# A nanobody against 6-hydroxypseudooxynicotine dehydrogenase subunit beta

A surface that mixes small hydrophobic patches with charges, amides and exposed backbone poses a chemical problem: a binder must cover the nonpolar atoms while compensating the polar ones for the water they lose. Such was the site on the beta subunit of the 6-hydroxypseudooxynicotine dehydrogenase complex from Paenarthrobacter nicotinovorans.

Target sequence: NAFRLTVEVNGVTHATDVEPRRLLADFLRDDLHLRGTRVGCEHGVCGSCTVLLDGQPVRSCTVLAVQANNSRIETVESLQKDGQLHPLQRSFSKCHALQCGFCTSGFLMTLKPLYDDEDVTLDATSAREAISGNICRCTGYQQIVEATVDAFHCRDHND

Starting nanobody: EVQLVESGGGVVQPGGSLRLSCAASGFLLSYNNMYWYRQAAGIERELIASINPGGSASYVDSVKGRFTISRDNSENTMYLQMNSLRAEDTGLYYCAALVLNRRGGPLQNYWGQGTLVTVSS

Predicted starting complex, target first:
Amino acid sequence: NAFRLTVEVNGVTHATDVEPRRLLADFLRDDLHLRGTRVGCEHGVCGSCTVLLDGQPVRSCTVLAVQANNSRIETVESLQKDGQLHPLQRSFSKCHALQCGFCTSGFLMTLKPLYDDEDVTLDATSAREAISGNICRCTGYQQIVEATVDAFHCRDHND
Amino acid sequence: EVQLVESGGGVVQPGGSLRLSCAASGFLLSYNNMYWYRQAAGIERELIASINPGGSASYVDSVKGRFTISRDNSENTMYLQMNSLRAEDTGLYYCAALVLNRRGGPLQNYWGQGTLVTVSS
Repeated sequence: NAFRLTVEVNGVTHATDVEPRRLLADFLRDDLHLRGTRVGCEHGVCGSCTVLLDGQPVRSCTVLAVQANNSRIETVESLQKDGQLHPLQRSFSKCHALQCGFCTSGFLMTLKPLYDDEDVTLDATSAREAISGNICRCTGYQQIVEATVDAFHCRDHND
Repeated sequence: EVQLVESGGGVVQPGGSLRLSCAASGFLLSYNNMYWYRQAAGIERELIASINPGGSASYVDSVKGRFTISRDNSENTMYLQMNSLRAEDTGLYYCAALVLNRRGGPLQNYWGQGTLVTVSS
């Protein structure tokens, strides 16, 4: 069986036949060569494979590519535009939350929809809750919390 | 609590028709990607049909032209109309959804318990 998949990824529409059991993460990494999506645990618990499906986070290693049919995917590659980092990326760099980079894409994608929702403000406690589904063995969790709080503070005060 | 409950399965002769229902609770199915899967004995579950929030439907080749996915947003229920049924359509049919369970968390797969369809002479 082949499934005719139509999906927009980072603003580009792809129409192709895929094996029905193809994981979304494998499609993005191997078929579209978008390697910013990382697969750490293969069970969806570490969060490194997080991408956005129609603006909402999803663990791409736990969903099939066909489940994204007629939908829009955003990966970490979409955050930097015209050579400029996204504010989340800037705060992560400023706060030294980028030790190895392996898990960073998952945190950024988890935070992106919250960042875009102007009604959402994160302090240290709520930031920890928001990223509790992501695990990073390389970067200190405290640094990631600080980067998150910094990004939301800067957004709210136009810094 | 997110729940999906399938119904409408049964025994039918080859060439017959059945309409499966998937009642959703705990979320609005009109805002979420919805799916029908089936599982024949000894085989892994396979996606057979999907419908997105905009109402666009997609099907695997083996059911195109015979099965139609639809929904009734006022009843928060998804349907699978199955026509021209064949012996190979026999199996346990599941509805599934990708649903946001908490703000800021990832979409999660939710599954119903399944409804059995048997196509036999």

All structures were predicted, and each binding outcome was computed from them rather than measured. Residues are numbered sequentially along each chain, without an antibody numbering scheme.

The starting nanobody, the first running best, used its framework as well as its binding loops (CDRs). Framework residues Y37, L47 and V60 covered target F3, L64 and V66, while E44 formed a salt bridge with target R21. CDR1 met target Q67, CDR2 met target N69 and N70, and CDR3 lay along the target strand from Q56 to R59 and the loop beyond it.

## Target Q67 and the neighbouring strand

Trial 1, Y35T/N109S, gave a far poorer predicted binder. Y35 in CDR1 had rested against target Q67 and hydrogen-bonded to its backbone, while N109 in CDR3 had bonded to target Q67 and the T62 backbone. Shorter side chains probably could not span these gaps, although the variant could not be placed reliably and neither replacement was tested alone.

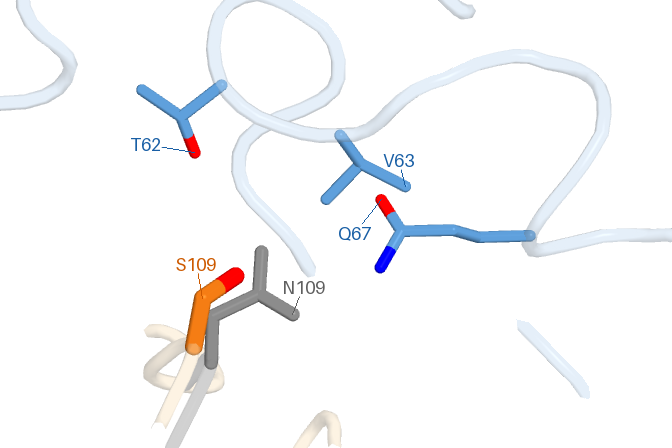
N109S is shown with the old side chain in gray, the new one in orange and target T62, V63 and Q67 in blue. Here and below, any dashes link polar atoms that lie close in one sampled model; only those that persist from model to model count as bonds in the text.

In trial 2, S58Q/L98M/L100H/G105F, predicted affinity fell sharply. S58 in CDR2 had hydrogen-bonded to target N69 and N70. In CDR3, L98 had covered target V63, while L100 and G105 had only grazed the strand. Added bulk may have spoiled the fit, but no dependable pose emerged to show where.

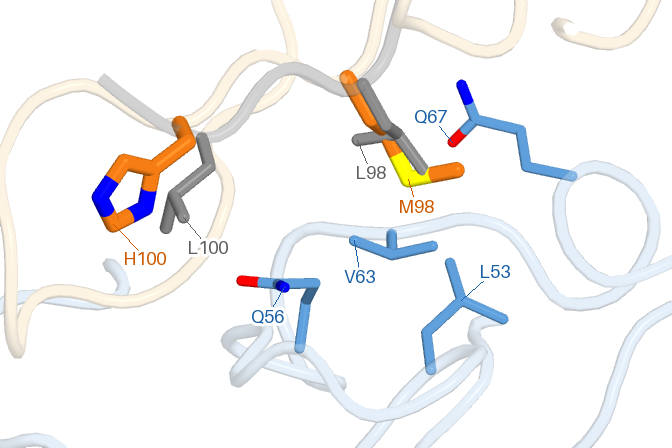
L98M and L100H are shown with target L53, Q56, V63 and Q67.

L98Y/L107Y, in trial 3, was predicted to be neutral. Binder Y98 kept the leucine's contact with target V63 and added hydrogen bonds to target T62 and the R59 backbone. Binder Y107 still bonded to the backbone of target P57 but left L53 and Q56. The pose shifted, and lost packing at binder E44 and P106 may have offset the gains.

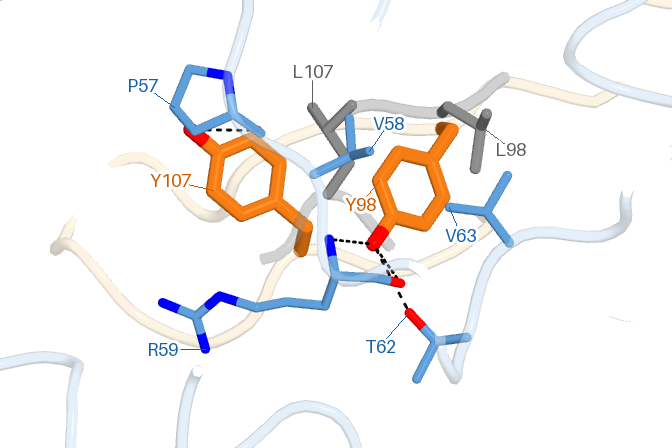
L98Y and L107Y appear with target P57, V58, R59, T62 and V63, the old binder overlaid on the new pose.

Trial 4, L100Y/L107Y, produced a poorer predicted binder. Both leucines had lain beside target Q56, and the tyrosines could not be positioned with confidence. Since L107Y had been tolerated in trial 3, L100Y was the likelier cause, though L98Y might have masked a cost there.

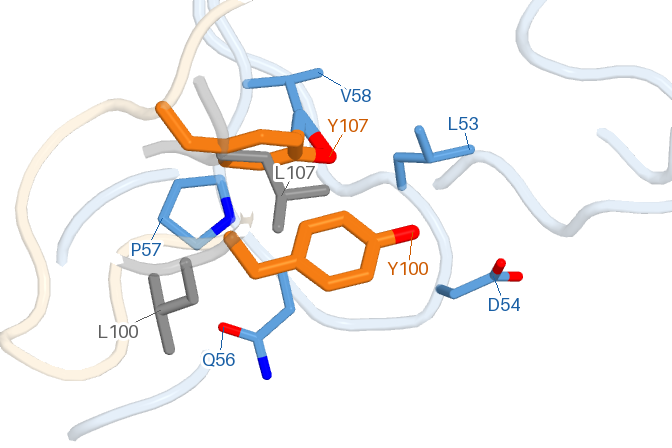
L100Y and L107Y are shown with target L53, D54, Q56, P57 and V58.

## The flanks near target D54 and S132

Trial 5, N33K/R103K/P106R/N109L, left predicted affinity about the same. In a shifted pose, K33 in CDR1 hydrogen-bonded to target S71 and the N69 backbone, where asparagine had made little contact. In CDR3, K103 remained peripheral, R106 bonded to target T110 and N134 but approached the like-charged R59, and L109 lost the asparagine's hydrogen bonds. The salt bridge from binder E44 also disappeared, so gains and losses plausibly cancelled.

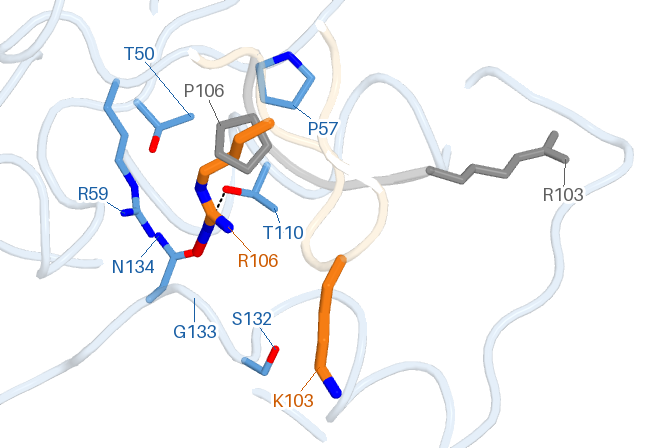
P106R and R103K are shown with target P57, R59, T110, S132 and N134.

With N33R/N52K/A57T/G105R in trial 6, predicted affinity rose, and the variant became the running best. Binder N33 and N52 had scarcely reached the target. R33 and K52 both formed salt bridges with target D54, and hydrogen-bonded to target S71 and the N70 backbone, respectively. Long, positive side chains seemed suited to this carboxylate and its polar neighbours. However, binder R105 also gained bonds to target S132 and the E129 backbone, so credit could not be assigned. Binder position 57 made no lasting contact before or after.

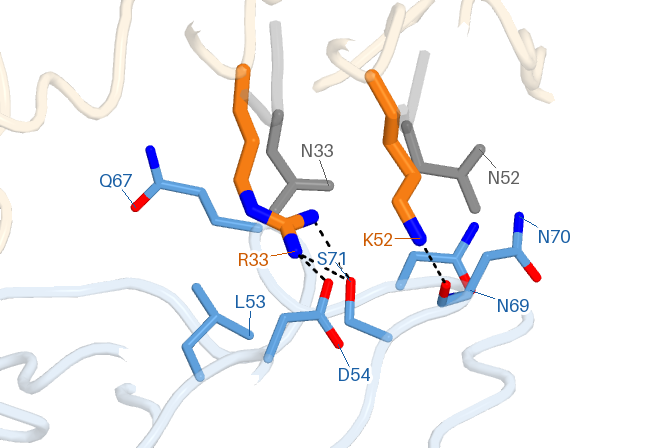
N33R and N52K are shown with target L53, D54, N70 and S71.

Trial 7, S58G alone, was predicted to be neutral. Removing this CDR2 hydroxyl cost a hydrogen bond to target N69, and binder R105 lost its bond to target E129. Surface hydrogen bonds often contribute little because water can replace them, which may explain the tolerance.

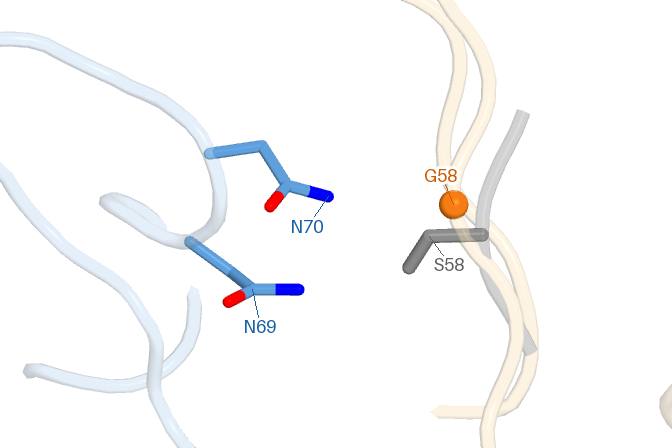
S58G is shown with target N69 and N70.

Predicted affinity fell in trial 8, Y31E/S58G/L100F/G104R. Binder E31 and R104 found no stable partner, F100 only brushed target Q56 as leucine had, and G58 again lacked the bond to target N69. Elsewhere, binder R103 lost a salt bridge with target D117, and R105 lost its bonds to target E129 and S132. Replacing the flexible glycine between these arginines may have disturbed the loop.

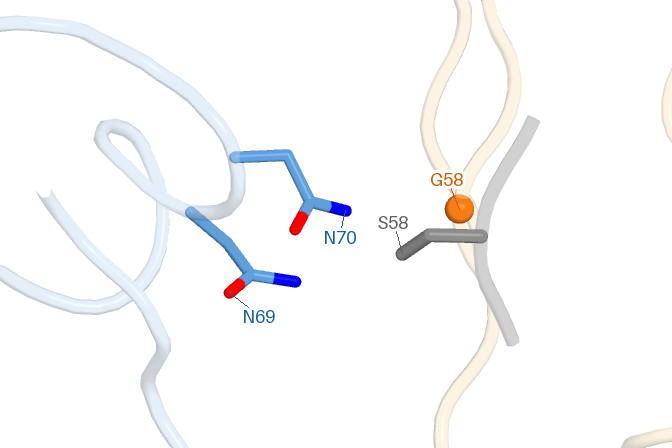
The S58G replacement of trial 8 appears beside target N69 and N70.

Trial 9, K52R/R103Y/G104Y/P106Y, yielded a comparable predicted binder. Binder R52 preserved the salt bridge with target D54 and extended its hydrogen bonding to target N69 and S71. In CDR3, Y104 settled against target S132 and G133, and Y106 stayed on target P57 and R59. The new contacts perhaps balanced the loss of polar bonds from binder positions 103 and 105.

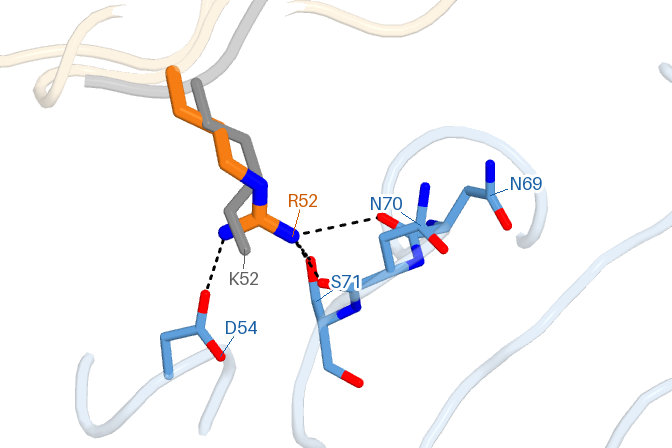
K52R is shown with target D54, N69, N70 and S71.

## CDR3 along the target strand and loop

S58G/N109L, in trial 10, was predicted to be deleterious. Leucine could not reproduce the hydrogen bonds from binder N109 to target T62 and Q67, and binder L98 left target V63, although Y37 gained contact with target Q67. Because S58G alone had been neutral, the comparison implicated N109L. Its cost may have been hidden by the accompanying replacements in trial 5.

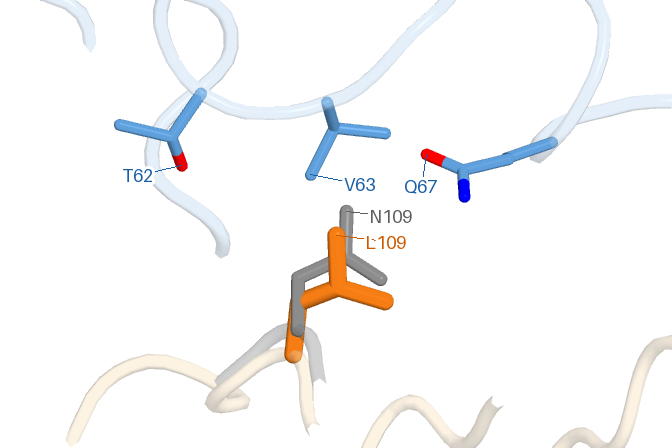
N109L is shown with target T62, V63 and Q67.

Trial 11, R105H/L107V, gave a better predicted binder and the next running best. Binder H105 gave up the arginine's bonds to target E129 and S132, and V107 lost the leucine's hold on the strand. As the pose shifted, however, binder P106 met target V45 and binder Q108 bonded to the backbone of target R59. The replaced residues' own contacts did not explain the gain; smaller side chains may have let their neighbours sit better.

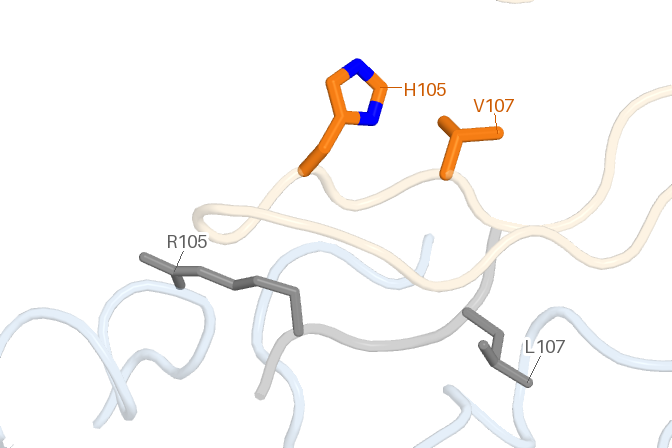
R105H and L107V are shown with the old binder overlaid on the new pose.

## CDR1 beside target L53

In trial 12, R33I, predicted affinity rose slightly, and the replacement was carried forward. The arginine had contacted target L53, D54 and S71, whereas isoleucine merely skimmed L53. Binder K52 kept its salt bridge with target D54 and took over the hydrogen bond to S71, suggesting that one positive residue sufficed here.

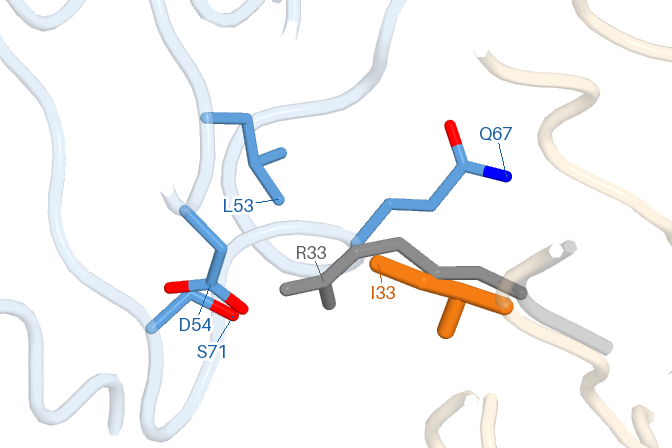
R33I is shown with target L53, D54, Q67 and S71.

## CDR3 near target V45 and R59

Trial 13, I33V/N101Q/G104T/Q108E, was predicted to be strongly deleterious. Binder Q108 had lain against target V58 and bonded to the backbone of P57 and R59; E108 made no persistent contact, nor did V33 or Q101. Glutamate lacks the amide's hydrogen-bond donor and is costly to bury, which may have loosened the loop. In the altered pose, binder T104 and R102 reached target A130 and E129, but the contact with target V45 and the salt bridge to R21 were lost.

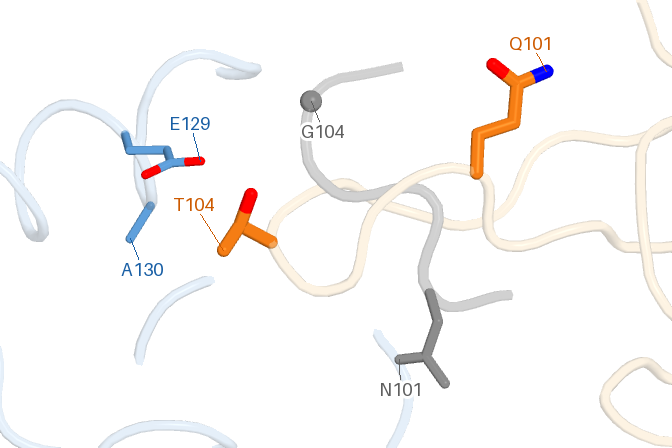
G104T and N101Q appear with target E129 and A130, the old binder overlaid on the new pose.

With H105R/P106L in trial 14, predicted affinity fell. Binder R105 reached target L114, and L106 exchanged the proline's contact with target V45 for T50, P57 and R59. The pose moved, separating binder L47 from target V66 and breaking the bond from binder Q108 to target P57. The larger side chains may have displaced more useful contacts than they made.

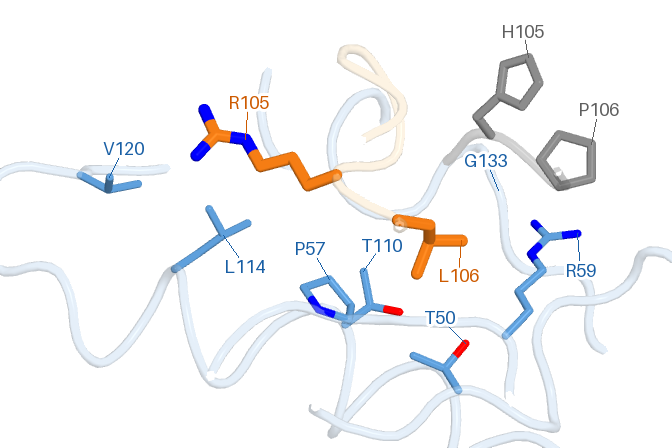
P106L and H105R appear with target T50, P57, R59 and L114, the old binder overlaid on the new pose.

Trial 15, P106M/Q108E, gave a poorer predicted binder. In another shifted pose, binder M106 left target V45 for T50 and the strand, while E108 again lost the glutamine's backbone bonds. The pattern echoed trials 13 and 14, though neither replacement was isolated.

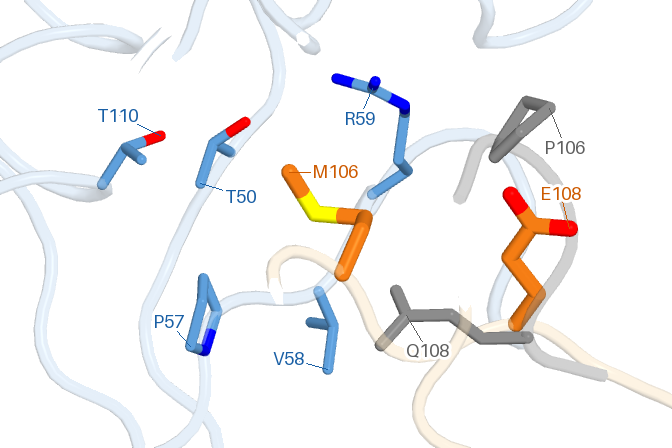
P106M and Q108E appear with target T50, P57, V58 and R59, the old binder overlaid on the new pose.

## The whole interface

The best design came from trial 12 and carried N33I/N52K/A57T/G105H/L107V. It was a far better predicted binder than the start, with an interface modelled at moderate confidence.

Final sequence: EVQLVESGGGVVQPGGSLRLSCAASGFLLSYNIMYWYRQAAGIERELIASIKPGGSTSYVDSVKGRFTISRDNSENTMYLQMNSLRAEDTGLYYCAALVLNRRGHPVQNYWGQGTLVTVSS

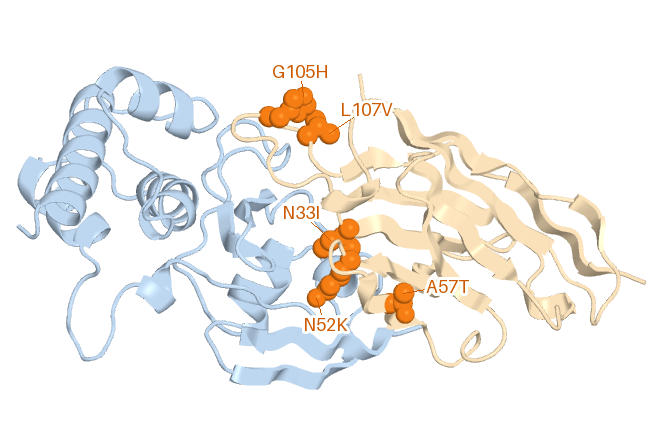
The final complex is shown with the target in pale blue, the binder in pale orange and side chains differing from the start as orange spheres.

The predictions favored a binder with hydrogen-bonding side chains along the target's strand and around Q67: tyrosine at 35, glutamine at 108 and asparagine at 109. They also favored lysine, or perhaps arginine, at binder position 52 opposite target D54, after which position 33 needed no charge. Binder L47, V60, L98 and L100 supplied nonpolar contact, and E44 paired with target R21, although the framework was never varied. The hydroxyl of binder S58 was dispensable when tested alone.

In CDR3, the favored combination was histidine at 105 and valine at 107 around a retained P106. The replacements to avoid, mostly inferred from combined changes, were shortening binder 35 and 109 together, leucine at 109, glutamate at 108, aromatic rings at 100 and, in the final pose, longer hydrophobic side chains at 106.